# Fitting a helical minibinder to a Thoeris anti-defense 2-like protein

Exposed hydrophobic side chains offer a binder something to bury, but when they lie among charges and backbone polar groups, it must cover them without stranding their polar neighbours. That was the problem posed by this site on a bacterial Thoeris anti-defense 2-like domain-containing protein. All structures and outcomes described here were computed, and none was measured.

Target sequence: MNFGEALECLKAGKRVSRTGWNGKNQFIFLIKGTDLQGTLGYGYGEYLGEPTIVDVLAIKTTSNQIQIGWIASQTDMLSEDWEVVE

Starting binder, 76 residues: QNLILEMKRIIRKLRIVRRDKRHVKRKIKIYERKVNSPDGDDDDLITLEMAKEALKILDSIEEELERKLKAVIAAQ

This is the structural model for those sequences.
Amino acid sequence: MNFGEALECLKAGKRVSRTGWNGKNQFIFLIKGTDLQGTLGYGYGEYLGEPTIVDVLAIKTTSNQIQIGWIASQTDMLSEDWEVVE
Amino acid sequence: QNLILEMKRIIRKLRIVRRDKRHVKRKIKIYERKVNSPDGDDDDLITLEMAKEALKILDSIEEELERKLKAVIAAQ
């Protein structure tokens, strides 16, 4: 699938990878801002007020690292080898 | 007097953020153990890294509040 289709899958809570990555154990996923807000704790409104925590993309790498804030390269955006993984 | 009220607000916010940091730090310890176990999975790893990100945010908020408190004390 193309990158636009991959983005719709990410918004639906699915994980995506490129076939060209040899896709095993590497995938992109969406972190909902509301989930990160819930992780901060129930004091959130007292010390932050009312900011919106926005959604962010993340990558799980083949080296078992999570990088929050994945940025698609032009090659990634123009690729058509995107697939849903688990 | 407004400085006294502002100082009290900052101290209250510091107590709350520090309490939330303790809860997040405990979650980090739990999930570090789980990720390092044979049963650890990608969901555990994601939960751990979200908790670490939350701690970075809480650390940043605490630093800002501490800086504001020092400024208010210095203005008295």

The binder's helix 2 crossed the target's strands (Phe27, Phe29, Ile31, Ile66, Ile68) and a short target helix (Asp35 to Leu40). Helix 1 lay along the target's tyrosine-rich loop (Gly41 to Glu50). Below, residues belong to the binder unless marked as the target's. Each mutant was built on, and compared with, the best design so far, called the reference.

## The target's loop and strands

Mutant 1 combined Ile16Arg and Glu49Ala, which raised affinity in silico. Ile16 had touched target Gly43, Glu46 and Tyr47, of which arginine kept Tyr47, while alanine preserved the contact with target Ile66. Lys13 gained a hydrogen bond to the backbone of target Tyr47, and Ile61 reached target Tyr44 and Glu50, perhaps outweighing the loss of Arg12's salt bridge to target Glu46. This mutant became the reference.

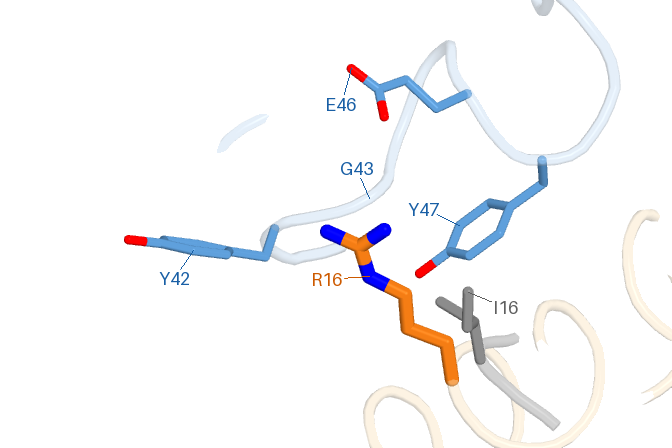
Ile16Arg beside target Tyr42, Gly43, Glu46 and Tyr47, with the old side chain gray, the new one orange and target residues blue. Throughout, dashed lines are the polar contacts of just the one model drawn; the discussion ignores those that don't recur across predictions.

For mutant 2, Asp42Leu with Ala54Met, the predicted direction of binding was downward. Leucine still met target Phe27 but could not replace aspartate's salt bridge to target Lys60. Ala54 had rested against target Thr39 and Leu40, whereas the larger methionine kept only Leu40. Either the lost charge or the added bulk could have been responsible.

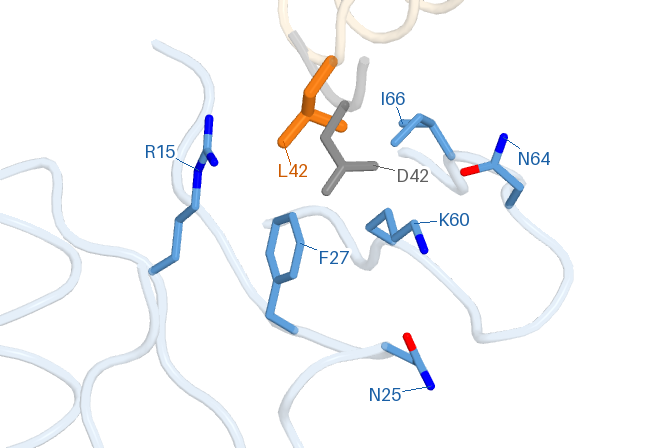
Asp42Leu near target Arg15, Phe27 and Lys60.

## Around the target's short helix

For mutant 3, carrying His23Arg, Ala51Tyr and Glu53Gln, binding was expected to be stronger than the reference's. His23 had lacked a steady partner, but arginine hydrogen-bonded to the backbone of target Thr39 and Leu40, plausibly because carbonyls at a helix end welcome a long, charged donor. Tyr51 lay against target Thr39, which alanine had only grazed, and Met50 gained contact there too. Gln53 retained target Leu36 and Ile68. All three edits entered the reference.

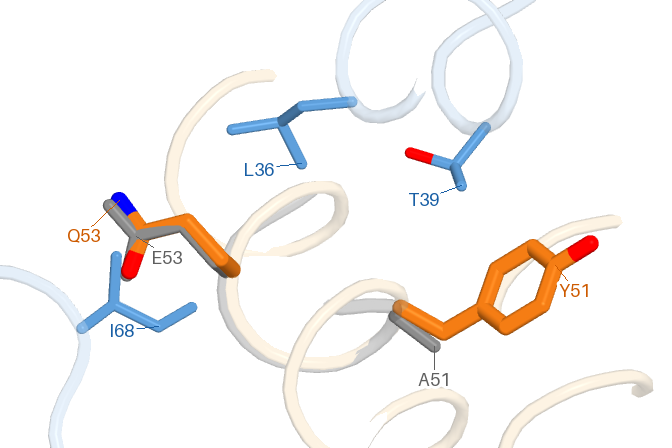
Glu53Gln and Ala51Tyr with target Leu36, Thr39 and Ile68.

In the presence of Asp20Glu and Ile57Phe, in mutant 4, modelled binding appeared diminished. The longer acid lost aspartate's hydrogen bond to target Tyr47 and merely skimmed the loop. Phe57 kept target Leu40 and added target Leu48, but this apparently did not offset the losses, which included Lys13's bond to the backbone of target Tyr47.

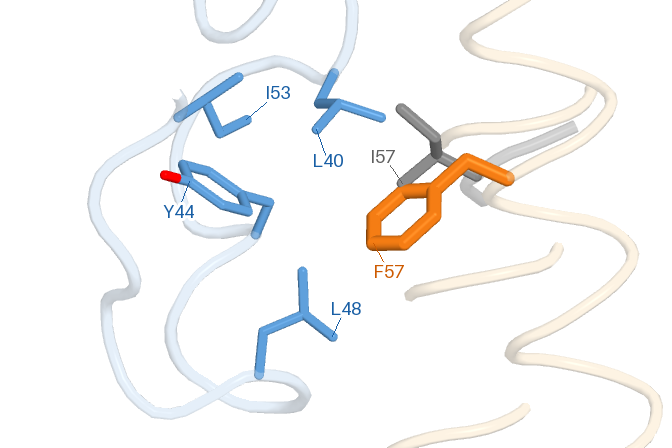
Ile57Phe among target Leu40, Tyr44, Leu48 and Ile53.

With Lys25Arg, Met50Phe and Ala54Val, in mutant 5, predicted binding went down. Position 25 made no steady contact in either form. Phe50 kept methionine's partners, target Ile31, Asp35, Leu36 and Thr39, and Val54 kept alanine's, so the direct contacts did not explain the result. Added bulk may have shifted helix 2, since Ile46 lost target Ile66 and Ile61 lost target Glu50.

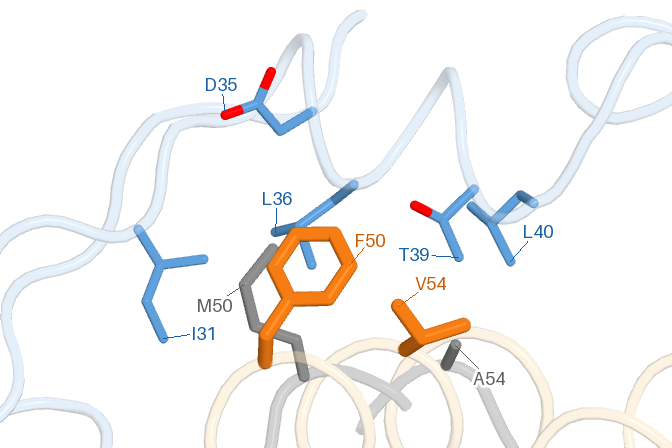
Met50Phe and Ala54Val with target Ile31, Asp35, Leu36, Thr39 and Leu40.

Swapping in Arg23Glu, Leu45Ser and Tyr51Ser left mutant 6 a weaker binder in the prediction. Glutamate could not donate arginine's hydrogen bonds to the target backbone. Ser45 kept target Ile66 but gave up leucine's reach to target Lys60 and Asn64, and Ser51 scarcely met target Thr39. Each edit removed something, so none could be singled out.

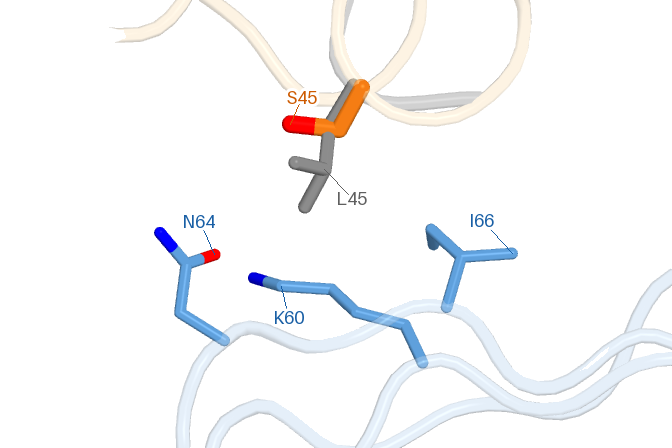
Leu45Ser beside target Lys60, Asn64 and Ile66.

In silico, Asp20Gln, Tyr51Phe and Leu58Ala lowered the affinity of mutant 7. Gln20 lacked the hydrogen bond to target Tyr47, while Phe51 maintained contact with target Thr39. Shortening Leu58 nearly removed its contact with target Leu40, a plausible cost in hydrophobic burial, although the edits were not separated.

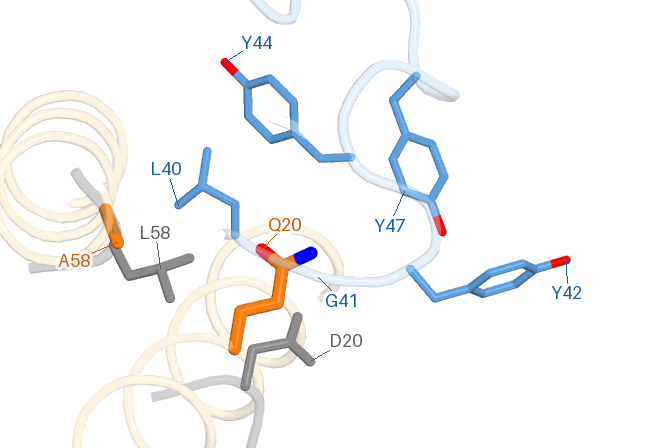
Asp20Gln and Leu58Ala near target Leu40, Gly41, Tyr42, Tyr44 and Tyr47.

For mutant 8, Arg23Tyr with Met50Val, the predicted direction of binding was steeply downward. Tyrosine made none of arginine's bonds to the backbone of target Thr39 and Leu40. Valine retained target Ile31 and Thr39 but seemed too short for target Asp35 and Leu36. Both binder helices thus lost contact with the target's helix.

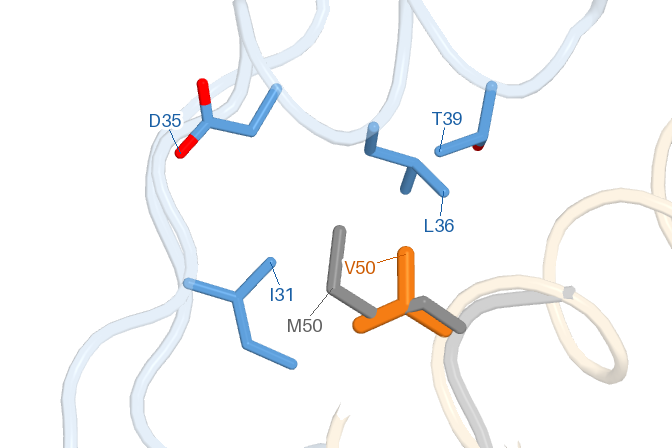
Met50Val with target Ile31, Asp35, Leu36 and Thr39.

For mutant 9, carrying Lys13Gln, Leu58Lys and Ile61Tyr, binding was expected to be weaker than the reference's. Gln13 kept the hydrogen bond to the backbone of target Glu46 but lost target Tyr47 altogether. Lys58 stayed against target Leu40 and even bonded to its backbone. Tyr61 retained target Tyr47 and Glu50 but lost target Tyr44 and Leu48, suggesting that a flat ring fitted the loop less well than isoleucine.

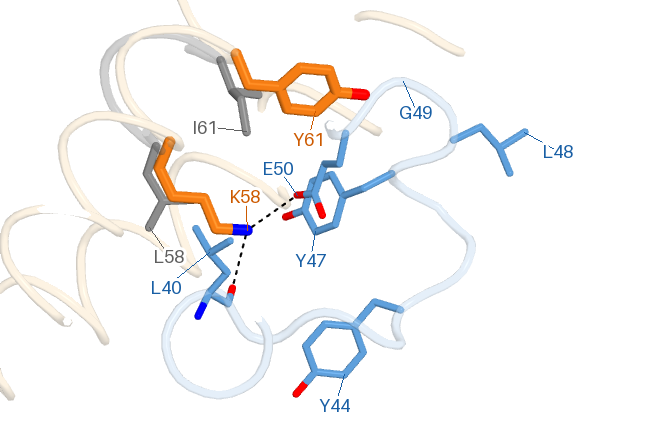
Ile61Tyr and Leu58Lys among target Leu40, Tyr44, Tyr47, Leu48 and Glu50.

In the presence of Leu45Tyr and Met50Ile, in mutant 10, modelled binding appeared greatly diminished. Tyr45 lost target Lys60, and of methionine's partners Ile50 kept only target Thr39. Isoleucine resembles methionine in volume but branches next to the backbone, so shape and reach probably mattered beyond hydrophobicity.

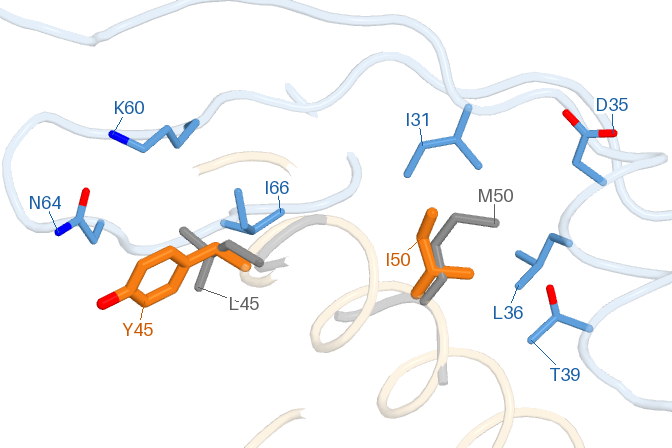
Met50Ile and Leu45Tyr with target Ile31, Leu36, Thr39, Lys60, Asn64 and Ile66.

With Val17Trp, Met50His and Tyr51His, in mutant 11, predicted binding went down sharply. Tryptophan lost valine's contact with target Tyr47, while His51 stayed on target Thr39. His50 hydrogen-bonded to target Thr39 and the backbone of target Asp35, but left target Ile31. Burying a polar group costs it its water, and the new bonds may not have repaid that cost.

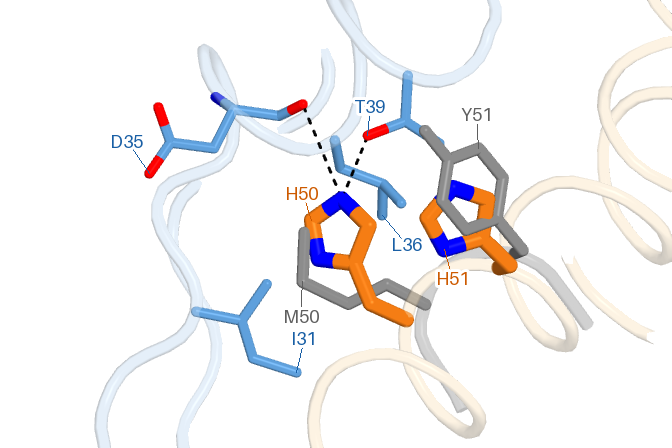
Met50His and Tyr51His beside target Ile31, Asp35, Leu36 and Thr39.

## Along the length of binder helix 2

Swapping in Ile61Val, Glu64Met and Leu65Val left mutant 12 a weaker binder by computation. Val61 no longer reached target Tyr44 or Glu50, Met64 lost glutamate's contact with target Leu48, and Val65 lost target Tyr47 and Leu48. Lys68 also parted from target Leu48, as though this end of the helix had loosened from the loop.

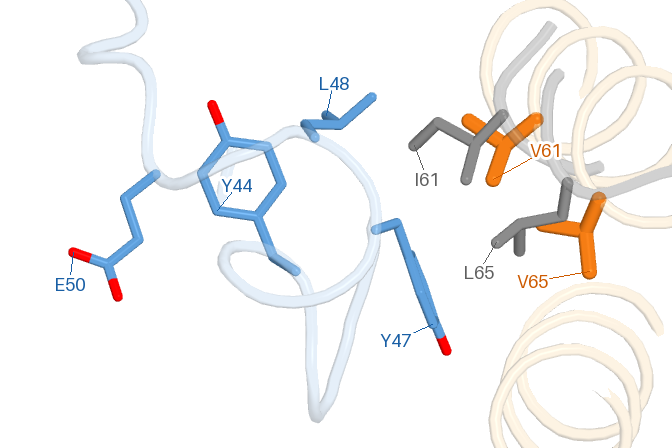
Ile61Val and Leu65Val near target Tyr44, Tyr47, Leu48 and Glu50.

In silico, Ile46Val, Leu65Lys and Lys68Ile lowered the affinity of mutant 13. Ile46 had spanned target Phe27, Phe29 and Ile66, whereas valine, one carbon smaller, held only Phe29. Lys65 left target Tyr47 and Leu48, and Ile68 found no steady partner, so hydrophobic contact thinned at both ends of the interface.

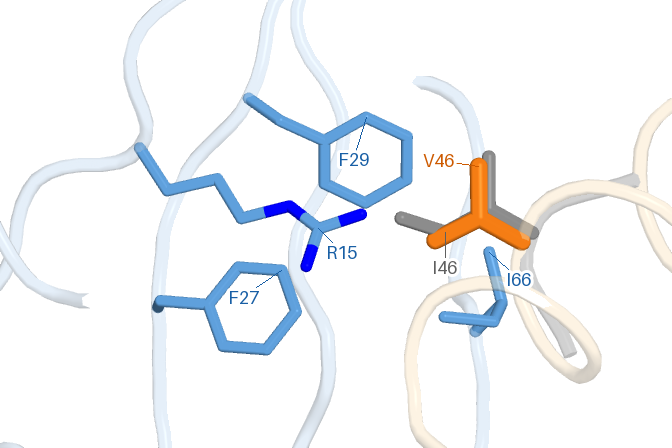
Ile46Val with target Arg15, Phe27, Phe29 and Ile66.

For mutant 14, combining Ile4Leu, Arg9Glu and Met50Val, the predicted direction of binding was downward. Positions 4 and 9 had no steady target contact before or after. Val50 kept only target Ile31, making it the likeliest cause, although indirect effects of the other edits remained possible. Arg12 regained its salt bridge to target Glu46, apparently too little compensation.

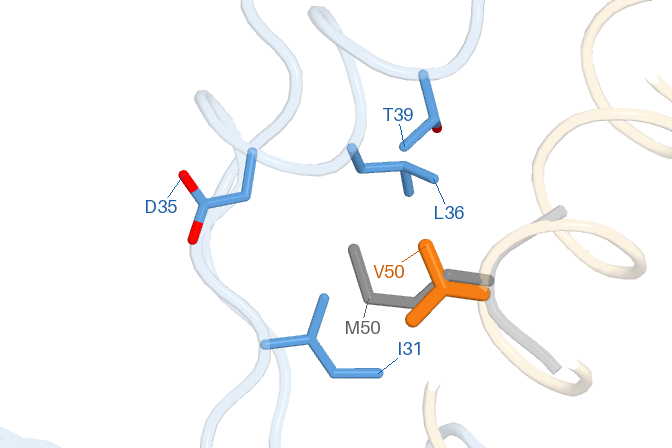
Met50Val amid target Ile31, Asp35, Leu36 and Thr39.

For mutant 15, carrying Arg23Ser, Ala54Leu and Leu65Phe, binding was expected to be far weaker than the reference's. Serine lost arginine's backbone bonds, and Phe65 left target Tyr47 and only brushed target Leu48. Leu54 added target Leu36, but Met50 lost target Asp35 and Lys13 lost its bonds to the loop backbone, consistent with a less well seated binder.

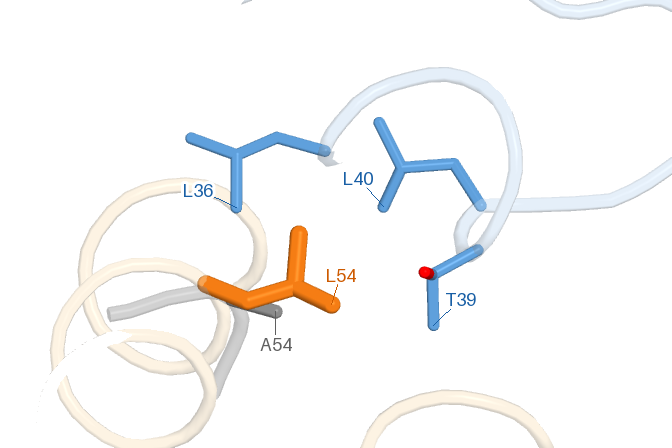
Ala54Leu beside target Leu36, Thr39 and Leu40.

## Both binder helices along the target surface

In the presence of Asp20Leu, Ile46Val and Lys68His, in mutant 16, modelled binding appeared diminished. Leu20 traded the hydrogen bond to target Tyr47 for contact with target Gly41 and Tyr44. Val46 again lost target Phe27 and Ile66, and His68 lost target Leu48. The new nonpolar contacts seemed not to cover these losses.

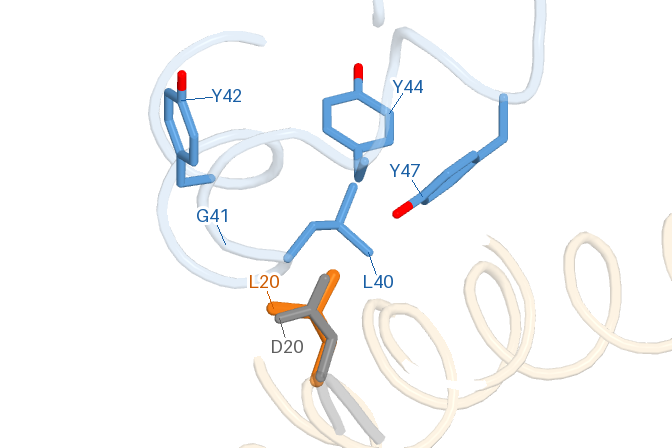
Asp20Leu near target Gly41, Tyr42, Tyr44 and Tyr47.

With Val17Leu, Ile46Asn and Leu65Tyr, in mutant 17, predicted binding went down steeply. The binder could not be placed reliably, so no new contacts could be read. Val17 and Leu65 had both touched target Tyr47, and Ile46 had covered target Phe27, Phe29 and Ile66. A polar amide would probably suit that hydrophobic patch poorly, but this remained conjecture.

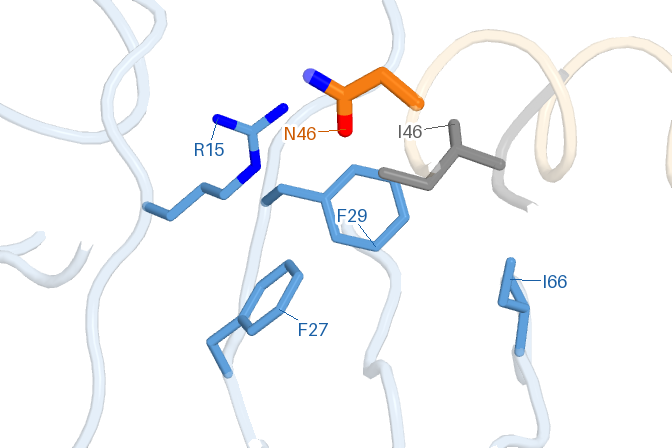
Ile46Asn with target Arg15, Phe27, Phe29 and Ile66.

Swapping in Val17Ala, Asp20Gln and Lys68Arg left mutant 18 a far stronger binder in the prediction. Ala17 kept target Tyr47 and Arg68 kept target Leu48. Gln20 exchanged the hydrogen bond to target Tyr47 for contact with target Gly41, and Arg16 gained target Tyr42. These modest shifts did not explain so large a gain. Asp20Gln had also appeared in mutant 7, which fared worse, so it was no guarantee of improvement. All three edits entered the reference.

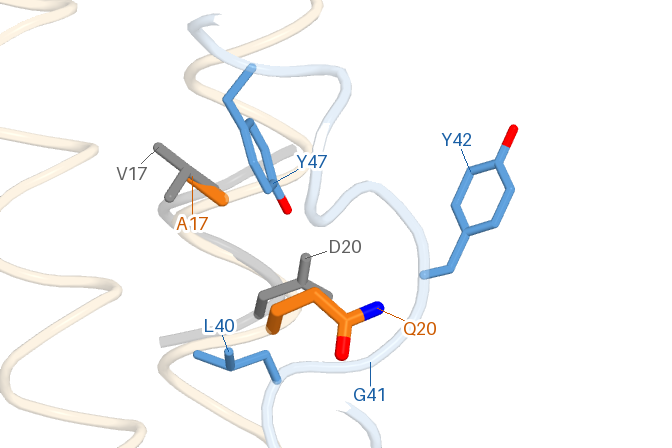
Asp20Gln and Val17Ala beside target Leu40, Gly41, Tyr42 and Tyr47.

In silico, Arg23Gln, Val24Tyr and Ala54Trp greatly lowered the affinity of mutant 19. Gln23 touched target Leu40 without arginine's hydrogen bonds, while Tyr24 bonded to the backbone of target Thr39, which valine had hardly reached. Trp54 left target Leu40 and bonded to the backbone of target Asp35 and Leu36. Meanwhile Arg16 lost a salt bridge to target Glu46 and Met50 lost target Thr39, suggesting that the large rings made their contacts at the expense of the existing fit.

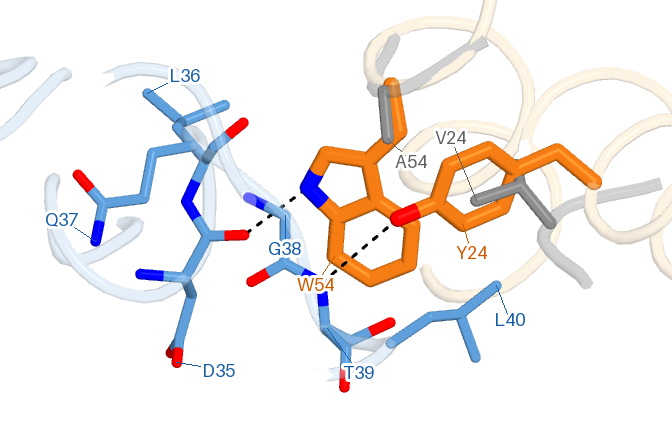
Ala54Trp and Val24Tyr along target Asp35 to Leu40.

## The whole interface

The best design was mutant 18, which carried Ile16Arg, Val17Ala, Asp20Gln, His23Arg, Glu49Ala, Ala51Tyr, Glu53Gln and Lys68Arg. It was predicted to bind far better than the starting design, with a confidently modelled interface.

Final sequence: QNLILEMKRIIRKLRRARRQKRRVKRKIKIYERKVNSPDGDDDDLITLAMYKQALKILDSIEEELERRLKAVIAAQ

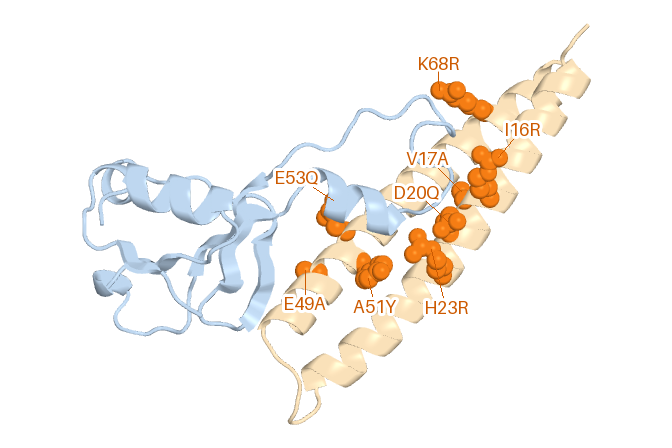
The final complex, with the target pale blue, the binder pale orange and side chains that differ from the start as orange spheres.

The predictions favored a closely fitted hydrophobic stripe on helix 2: Leu45 and Ile46 on the target's strands, flexible Met50 between target Ile31 and the short helix, small Ala54 against target Thr39 and Leu40, Ile57 and Leu58 on target Leu40, and Ile61 and Leu65 on target Tyr47 and Leu48. An aromatic ring at position 51 added contact with target Thr39.

Around that stripe, they favored long donors for the target's backbone, with Arg23 at the end of the short helix and Lys13 at the loop. Asp42, Asp43 and Arg16 complemented the charges of target Lys60, Arg15 and Glu46, respectively. Small Ala17, neutral Gln20 and Arg68 were favored as a set.

Because edits always came in groups, these preferences remained inferences. The most consistent were against replacing Met50 or Arg23, enlarging Ala54, shortening Ile46 or making it polar, and exchanging Ile61 or Leu65. New contacts from bulky side chains were not favored when established ones were lost along with them.